Client: The target is the response regulator PhoB from Ensifer: MARVLVITDDPDFFSLLGYVLQAEGFLVSRAIGPGDIAIDEHVDPAVIILDTSENTLEICRSIVSSNKQPAATIALIRSTSCELVARLLPAGVTICVIRPFGLPRLLDILRRAAGSLGERQHPPSRLRLDRLERTVTWKDRTIRLSPIEFGLFADMHRHYGRVRLRTDLLAAGWSQPGLTVRCVDVHVCRLRRTLAPFGETFIETIRSSGYKLVAPPDN

My starting design is a nanobody, numbered sequentially like the target: QVQLQESGGGLVQPGGSLRLSCAASGRISSTDFMSWFRQAPGKEREFVAVASGGGDETFYADSVQGRFTVSRDDAKNTVYLQMNSLKPEDTAVYYCAIWKIDEMNVLYAYWGQGTQVTVSS

Here is the predicted structure of the unmutated complex.
């Protein structure tokens, strides 16, 4: 059952949206300020819905900075501007829905985001990435990856424990249109070989679907 | 879907200049926003600059105002970041990002993979 965190200053909006989301089978939590009891450190939402304002953006930024990584953060906005856009991406927002909108449309977006996989899993703390050097560190060993290998690994790490379709991975590792998903299989094979010195199996093949990143849990 | 590729990064002396490029796989429409972000080692990703797809609106972080300029070349479907008077604190991986709107007024963000800029003597 997917958890949705709603960040809004509007209690009437929350009551309506919460009722609809609960009827659709979601677990719903609310956040309205720092220290809000609904922002429990034990809660890891699958999706955040942000009723965008100066205050709610700040709350959302705080939540994202705490290393919570939902499948999507959906902002509800009234208009667009360069200044607003400058603030959305740092707050972790990846999807915006411009008001007015129908609830069926919002639910469709939400289901696709939450239904992509189950609850968010977290990678072990001993599995670290360095985007600057394109390296992966496991325990006391560091391995450098090629640009394509790093793109694939970083995408799977961002979605740790979730199946990434071959088409998702193709988009993450390559910028050229027209390539086939077969390129993904070849480069995952190379990535596995490059990671072999770690002595662990990090990439699981999910037959007919794609790949996911897994690692032994922290001690 | 949109794929972005940054280029033009490198090593430069303080006070020098670099021009970063971001090539998009699709046409940049007037409703899109093209932005630049950067991430220095050990720091969170921070906003640098953004331009509207129509070219009539820009916005810059205070730390780069007057030194950096966003421009675009519609024929090449490319957005540029001209970086002048570079300082060591500008050292970071620079990322291009685009917001694209669909026919239902939903915006989706897409990120590039980044290009390294190093400013040192």
């Amino acid at each position: 059952m997917a958890r949705v965190l709603v960040i809004t200053d509007d209690p009437d909006f929350f009551s309506l949206l919460g009722y609809v989301l609960q009827a659709e089978g979601f677990l719903v939590s609310r956040a309205i300020g720092p220290g809000d009891i609904a922002i429990d450190e034990h809660v890891d939402p699958a999706v955040i819905i942000l009723d965008t304002s100066e205050n709610t953006l700040e709350i959302c930024r705080s939540i994202v900075s705490s290393n919570k990584q939902p499948a999507a953060t959906i902002a509800l906005i009234r208009s667009t501007s360069c200044e607003l856009v400058a603030r959305l991406l740092p707050a972790g927002v990846t999807i915006c829905v411009i008001r007015p909108f129908g609830l069926p449309r919002l639910l469709d977006i939400l289901r696709r985001a939450a239904g992509s996989l189950g609850e968010r899993q977290h990678p072990p703390s001993r599995l670290r990435l360095d985007r600057l050097e394109r390296t992966v560190t496991w325990k006391d060993r560091t391995i450098r990856l090629s640009p394509i290998e790093f793109g694939l690994f970083a995408d799977m790490h961002r979605h740790y424990g979730r199946v990434r379709l071959r088409t998702d991975l193709l988009a993450a590792g390559w910028s050229q249109p027209g390539l086939t998903v077969r390129c993904v299989d070849v480069h995952v094979c190379r990535l596995r070989r490059t990671l072999a010195p770690f002595g662990e199996t990090f990439i699981e093949t999910i037959r007919s679907s794609g790949y996911k990143l897994v690692a032994p849990p922290d001690n | 879907q949109v794929q972005l590729q940054e280029s033009g990064g490198g090593l430069v002396q303080p006070g020098g200049s670099l021009r970063l490029s971001c090539a998009a796989s699709g046409r940049i429409s007037s409703t899109d926003f093209m932005s630049w972000f950067r991430q220095a080692p050990g720091k969170e990703r921070e906003f640098v600059a953004v331009a509207s797809g129509g070219g009539d609106e820009t916005f810059y972080a205070d730390s780069v105002q007057g030194r950096f300029t966003v421009s675009r070349d519609d024929a090449k479907n490319t957005v540029y970041l001209q970086m002048n008077s570079l300082k060591p604190e500008d050292t970071a991986v620079y990322y291009c990002a685009i917001w694209k709107i669909d026919e239902m007024n939903v915006l989706y963000a897409y990120w590039g993979q980044g290009t390294q800029v190093t400013v040192s003597s």

How does it sit?

Consultant: All structures and binding outcomes here are predictions from modelled complexes, not measurements. The binder's CDR3 runs along a target strand, hydrogen bonding backbone to backbone with Thr94, Cys96 and Ile98. Binder Phe33, Phe37, Phe47, Phe59 and Trp99 cover the neighbouring target stretch from Thr80 to Pro90, while binder Asp102 forms a salt bridge with target Arg105.

Client: In CDR3, Leu107 rests against target Thr80 and Ile98 and bonds to the Cys96 backbone. Which way does leucine 107 to methionine move binding?

Consultant: Upward: predicted binding improves, making this the template that later changes build on. Methionine keeps those contacts and also settles against Cys96, perhaps because its flexible chain fits this pose better.

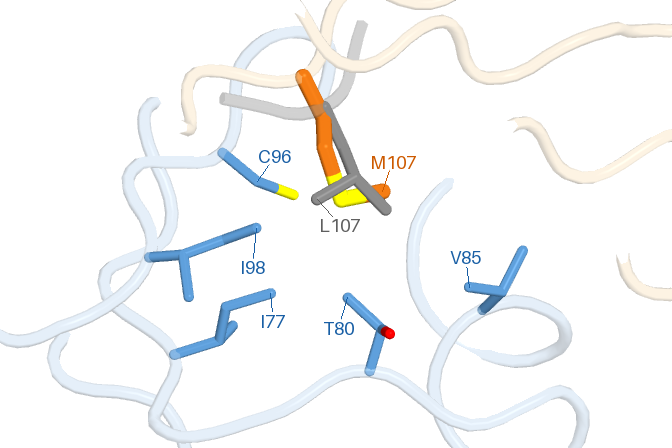
Leucine 107 to methionine, with the old side chain gray, the new one orange and target residues, including Thr80, Cys96 and Ile98, blue. Each close-up shows one of several predicted models, with close polar atoms joined by dashes; the description keeps to bonds found in a majority of the models.

Client: Ile101 in CDR3 only grazes target Ile98. Does isoleucine 101 to glycine bind more tightly or more loosely?

Consultant: More tightly, the model predicts, so it becomes the template. Glycine makes no lasting contact, the pose shifts, and binder Met107 leaves Ile98. Contacts don't explain the gain; glycine may let the loop bend more comfortably.

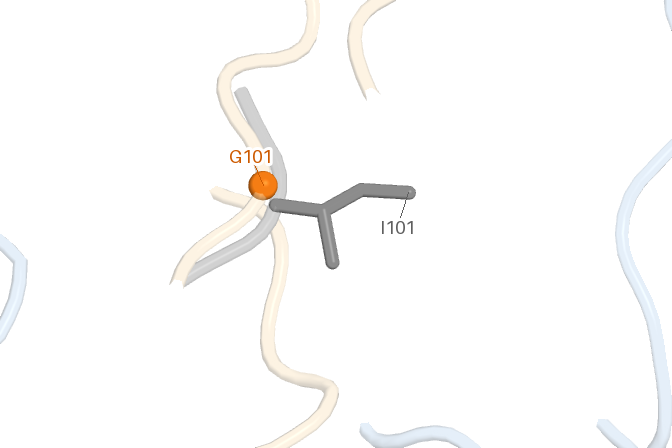
Isoleucine 101 to glycine, with the old binder overlaid on the new pose and no target residue close enough to draw.

Client: Asp56 in CDR2 has no stable contact. Is aspartate 56 to arginine likely to make the binder stickier?

Consultant: No, predicted binding is about unchanged, so the template stays. Arginine finds no partner either, which probably explains why reversing the charge matters little.

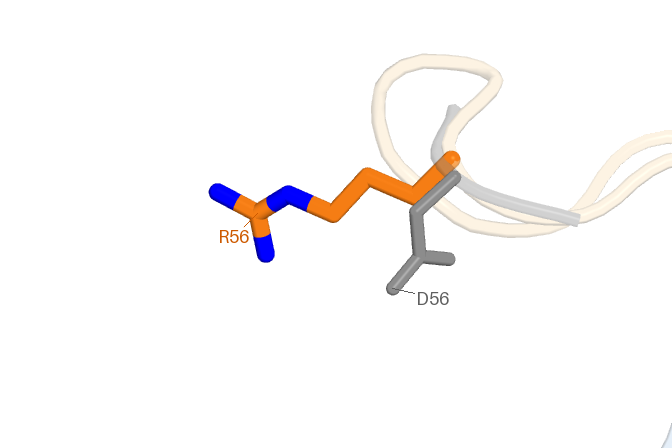
Aspartate 56 to arginine, with no target residue within drawing range.

Client: Met107 now lies against target Thr80 and Cys96. What direction does binding take with methionine 107 to leucine?

Consultant: Neither direction, as computed, and methionine stays. Leucine loses Thr80 but retains Cys96 and its backbone bond, while binder Val106 gains target Val97. Methionine's earlier advantage apparently depends on the surrounding loop.

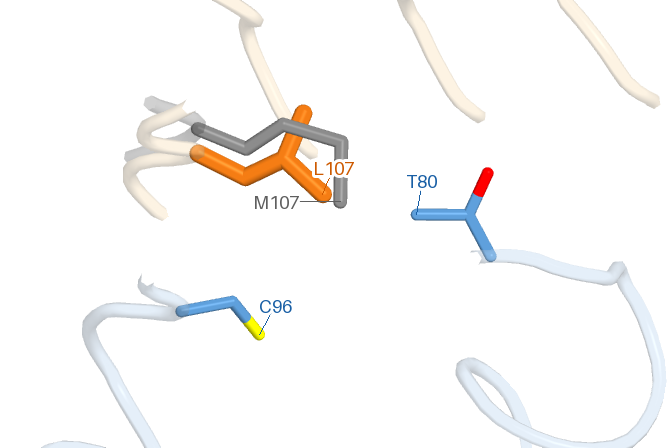
Methionine 107 to leucine beside target Thr80 and Cys96, with the old binder overlaid on the new pose.

Client: One variant combines serine 52 to threonine, aspartate 102 to asparagine, tyrosine 108 to valine and alanine 109 to serine. Ser52 in CDR2 brushes target Cys82. In CDR3, Asp102 pairs with Arg105, Tyr108 leans on Ile95 and Ser208, and Ala109 touches and backbone-bonds to Thr94. Tighter or looser?

Consultant: Far looser in the prediction, so it is dropped. Thr52 still brushes Cys82 and Ser109 adds a hydrogen bond to Thr94, but the salt bridge disappears and Val108 scarcely reaches Thr94 and Ile95. The pose shifts, and binder Trp99 loses target Leu88. Removing the broad tyrosine ring may hurt, though no change is isolated.

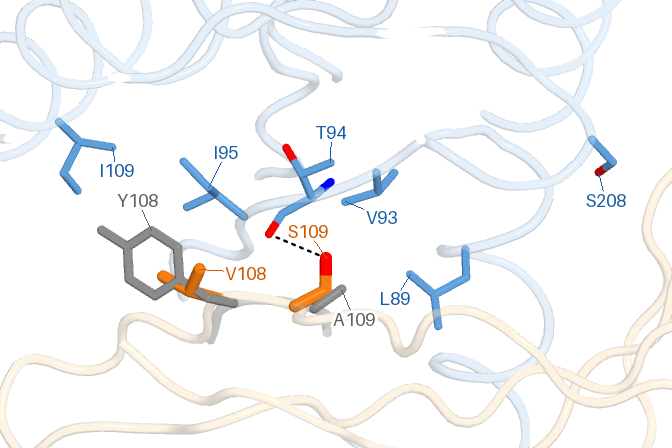
Alanine 109 to serine and tyrosine 108 to valine, near target Thr94, Ile95 and Ser208.

Client: Glu103 in CDR3 holds nothing on the target. Is glutamate 103 to arginine stickier?

Consultant: No, binding is expected to stay similar, and the change is left out. The pose shifts, but arginine also remains unpaired, so its charge probably contributes little.

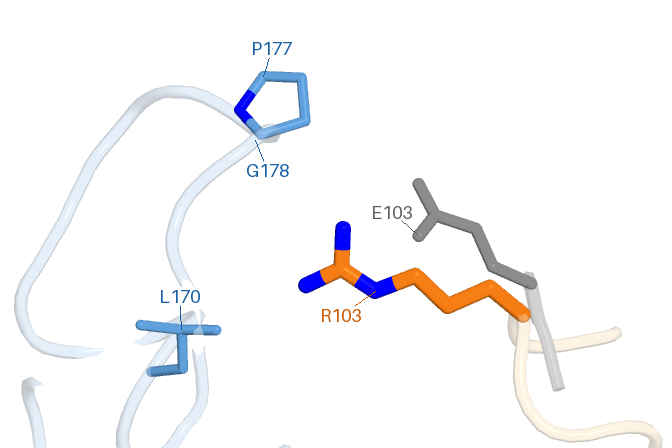
Glutamate 103 to arginine near target Leu170, Pro177 and Gly178, with the old binder overlaid on the new pose.

Client: Ser35 in CDR1 lightly touches target Val85. Which way does serine 35 to valine move binding?

Consultant: No clear movement is predicted, so serine stays. Valine meets target Leu89 in a shifted pose. That is a reasonable hydrophobic pairing, but other binder residues already cover Leu89, perhaps leaving little to gain.

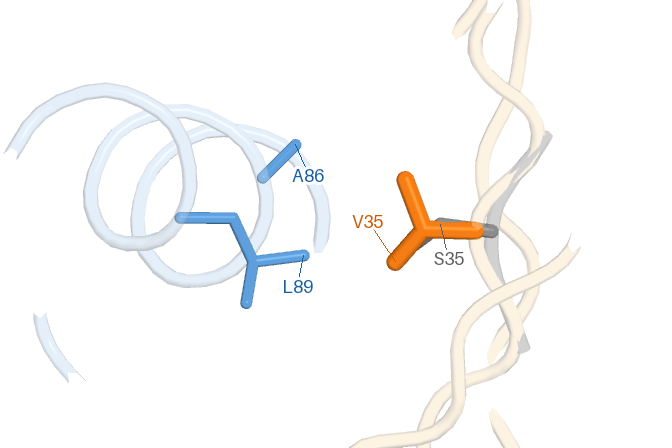
Serine 35 to valine near target Ala86 and Leu89, with the old binder overlaid on the new pose.

Client: Asp102 has its salt bridge to target Arg105. Is aspartate 102 to leucine tighter or looser?

Consultant: Neither; modelled binding is about equal, and aspartate stays. Leucine merely skims target Thr167. As the pose shifts, binder Glu103 takes over the bridge and the Met104 backbone bonds to Arg105, plausibly compensating.

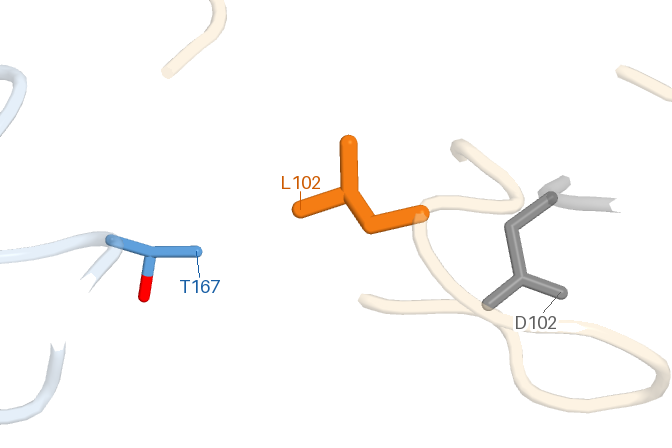
Aspartate 102 to leucine near target Thr167, with the old binder overlaid on the new pose.

Client: Gly26 in CDR1 makes no lasting contact. Does glycine 26 to valine add stickiness?

Consultant: No, the prediction is essentially unchanged, as is the template. Valine also fails to engage the target, so its hydrophobic bulk seems to go unused.

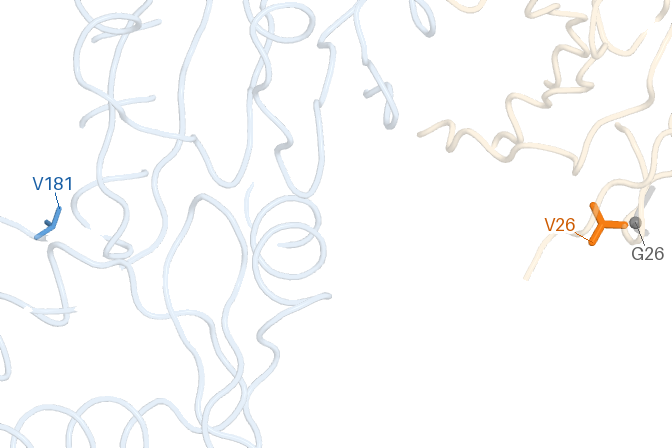
Glycine 26 to valine, with target Val181 nearby.

Client: Aspartate 102 to lysine reverses the charge paired with target Arg105. Which way does binding go?

Consultant: Predicted binding holds level, and aspartate is retained. Lysine has no partner, but the binder's Met104 backbone bonds to Arg105, while its Glu103 and Tyr108 engage target Arg112. Again, other polar contacts may replace the bridge.

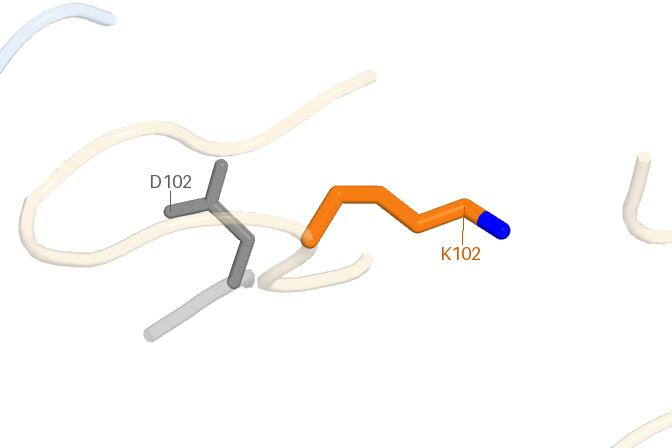
Aspartate 102 to lysine, with the old binder overlaid on the new pose and no target residue near enough to show.

Client: Phe33 in CDR1 covers target Thr80, Ser81, Cys82 and Val85. Is phenylalanine 33 to tyrosine tighter or looser?

Consultant: Neither, by prediction, so phenylalanine remains. Tyrosine preserves that coverage and adds a hydrogen bond to Thr80. Such a bond may only repay the cost of taking a hydroxyl out of water.

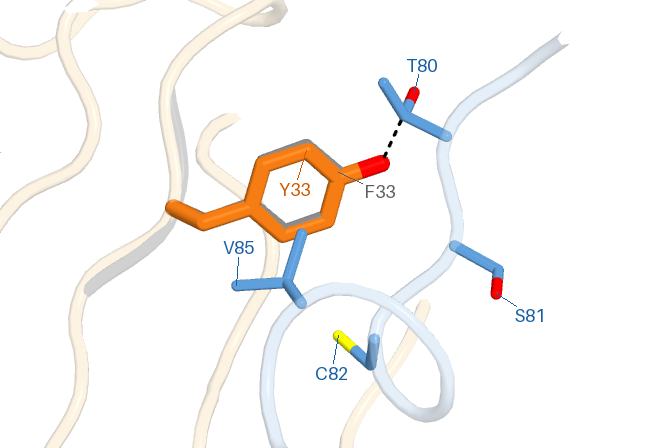
Phenylalanine 33 to tyrosine against target Thr80, Ser81, Cys82 and Val85, with the old binder overlaid on the new pose.

Client: Take serine 29 to phenylalanine, alanine 97 to serine, tryptophan 99 to phenylalanine and methionine 104 to glycine together. Ser29 in CDR1 has no steady partner. In CDR3, Ala97 grazes target Leu89, Met104 grazes Arg105, and Trp99 spans Val85, Leu88, Leu89 and Val93 through Cys96. Stickier?

Consultant: Yes, it is predicted to be stickier and becomes the template. Phe29 and Gly104 make no stable contact, and Ser97 still grazes Leu89. Phe99 gives up Thr94 and Ile95 but keeps the rest of that largely hydrophobic patch. The pose shifts: binder Asn105 gains hydrogen bonds to the target backbone at Ile98 and Pro100, while the Met107 side chain leaves Thr80 and Cys96. A smaller ring and a more flexible loop may seat CDR3 better, but no single change can take the credit.

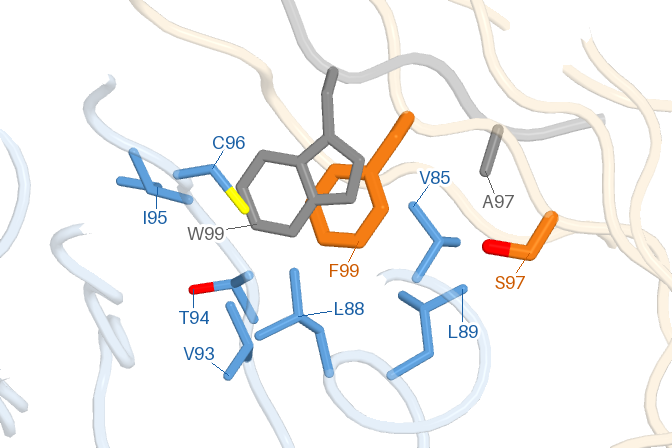
Tryptophan 99 to phenylalanine and alanine 97 to serine, near target Val85, Leu88, Leu89, Val93 and Cys96.

Client: Consider phenylalanine 33 to leucine, asparagine 105 to glutamate, methionine 107 to leucine and alanine 109 to leucine. Phe33 covers target Thr80 through Cys82 and Val85, and Asn105 bonds to Ile98 and Pro100. Met107 and Ala109 backbone-bond to Cys96 and Thr94 respectively. Which direction?

Consultant: Downward: predicted binding deteriorates, and the template stands. Leu33 loses Ser81. Glu105 keeps the backbone pairing with Ile98 but loses the extra bonds, since its carboxylate cannot donate hydrogen bonds as an amide does. Leu107 touches Cys96 and Leu109 reaches Leu89, yet binder Phe37, Phe99 and Trp111 lose target Pro90, Leu88 and Leu89 respectively. Lost bonds or crowding at 109 could be responsible; the variant doesn't separate them.

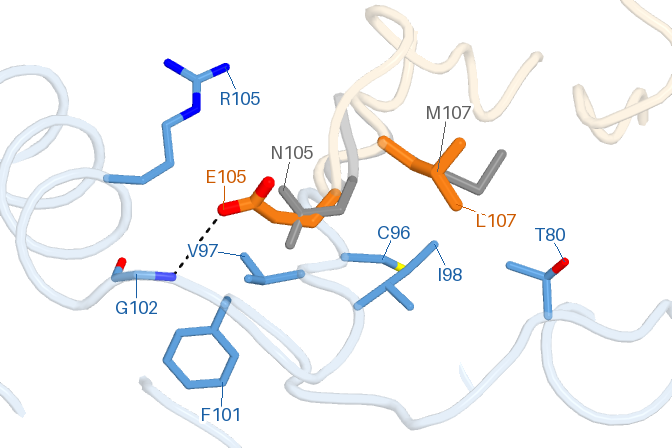
Asparagine 105 to glutamate and methionine 107 to leucine, near target Thr80, Cys96, Ile98 and Arg105.

Client: Thr58 in CDR2 just brushes target Cys82. Is threonine 58 to leucine tighter or looser?

Consultant: Neither; computed binding is comparable, so threonine stays. Leucine's contact is equally faint, suggesting a peripheral position. Binder Met107 regains Thr80 and Cys96 without evident benefit.

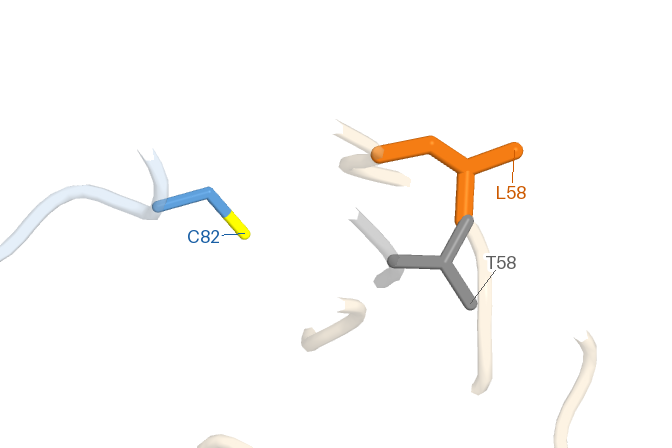
Threonine 58 to leucine beside target Cys82.

Client: Arg27 in CDR1 has no regular target contact. Would arginine 27 to tyrosine be stickier?

Consultant: No, likely unchanged in the model, and it isn't adopted. The ring finds no surface to hold. Binder Met107 again recovers Thr80 and Cys96, which suggests those contacts come and go cheaply.

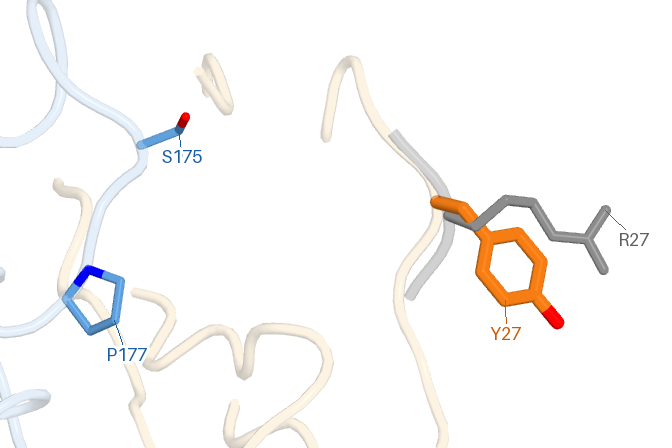
Arginine 27 to tyrosine near target Ser175 and Pro177.

Client: In this template, Asp102 still pairs with target Arg105. Where does aspartate 102 to tyrosine take binding?

Consultant: Neither up nor down, as predicted, so aspartate stays. Tyrosine makes no lasting contact, though the binder's Glu103 backbone bonds to Arg105. Binder Asn105 loses its extra bonds to Ile98 and Pro100, so those seem dispensable here.

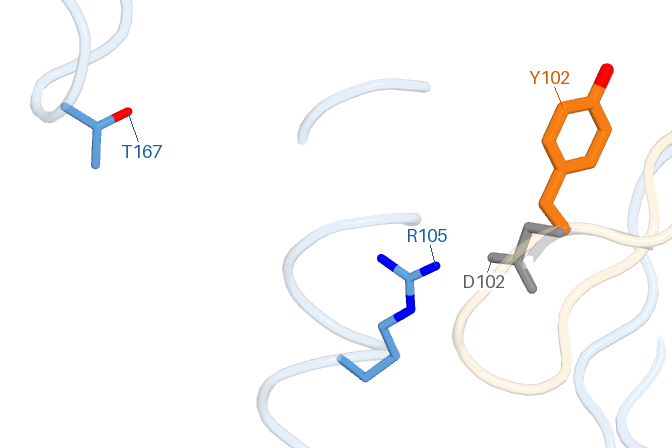
Aspartate 102 to tyrosine near target Arg105 and Thr167.

Client: Which design is best overall?

Consultant: The template carrying Phe29, Ser97, Phe99, Gly101, Gly104 and Met107: QVQLQESGGGLVQPGGSLRLSCAASGRIFSTDFMSWFRQAPGKEREFVAVASGGGDETFYADSVQGRFTVSRDDAKNTVYLQMNSLKPEDTAVYYCSIFKGDEGNVMYAYWGQGTQVTVSS

Its predicted binding is far better than the starting design's. The interface is confidently modelled and also includes a salt bridge from framework Glu44 to target Arg61.

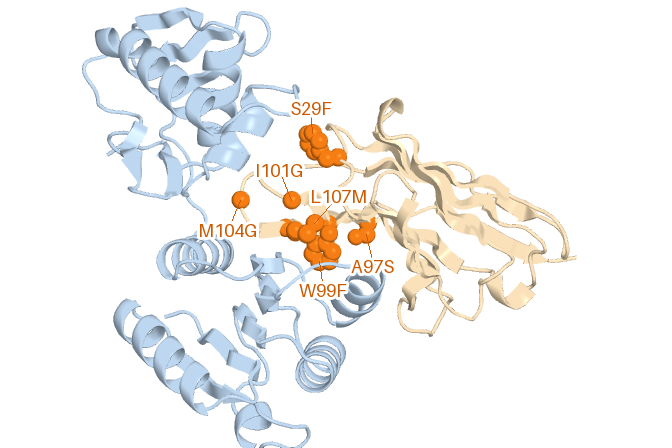
The whole final complex, with the target pale blue, the binder pale orange and side chains that differ from the start as orange spheres.

Client: What does this target want from a binder?

Consultant: The predictions favor a CDR3 whose backbone at 105, 107 and 109 pairs with target Ile98, Cys96 and Thr94. They also favor aromatic cover for the target's Cys82 to Pro90 helix, from binder positions 33, 37, 47, 59, 99 and 111. Phenylalanine or tyrosine serves at 33, and methionine or leucine at 107 once Gly101 is present. Glycine is favored at 101, while Phe99 and Gly104 have support only as part of a combination.

Position 102 tolerates varied side chains, apparently because neighbours can engage target Arg105. Expect little from isolated changes at 26, 27, 56, 58 or 103. Be wary of combinations that shrink Tyr108, or that pair a smaller residue at 33 with an acidic 105 and a bulky 109, although the individual culprits remain uncertain.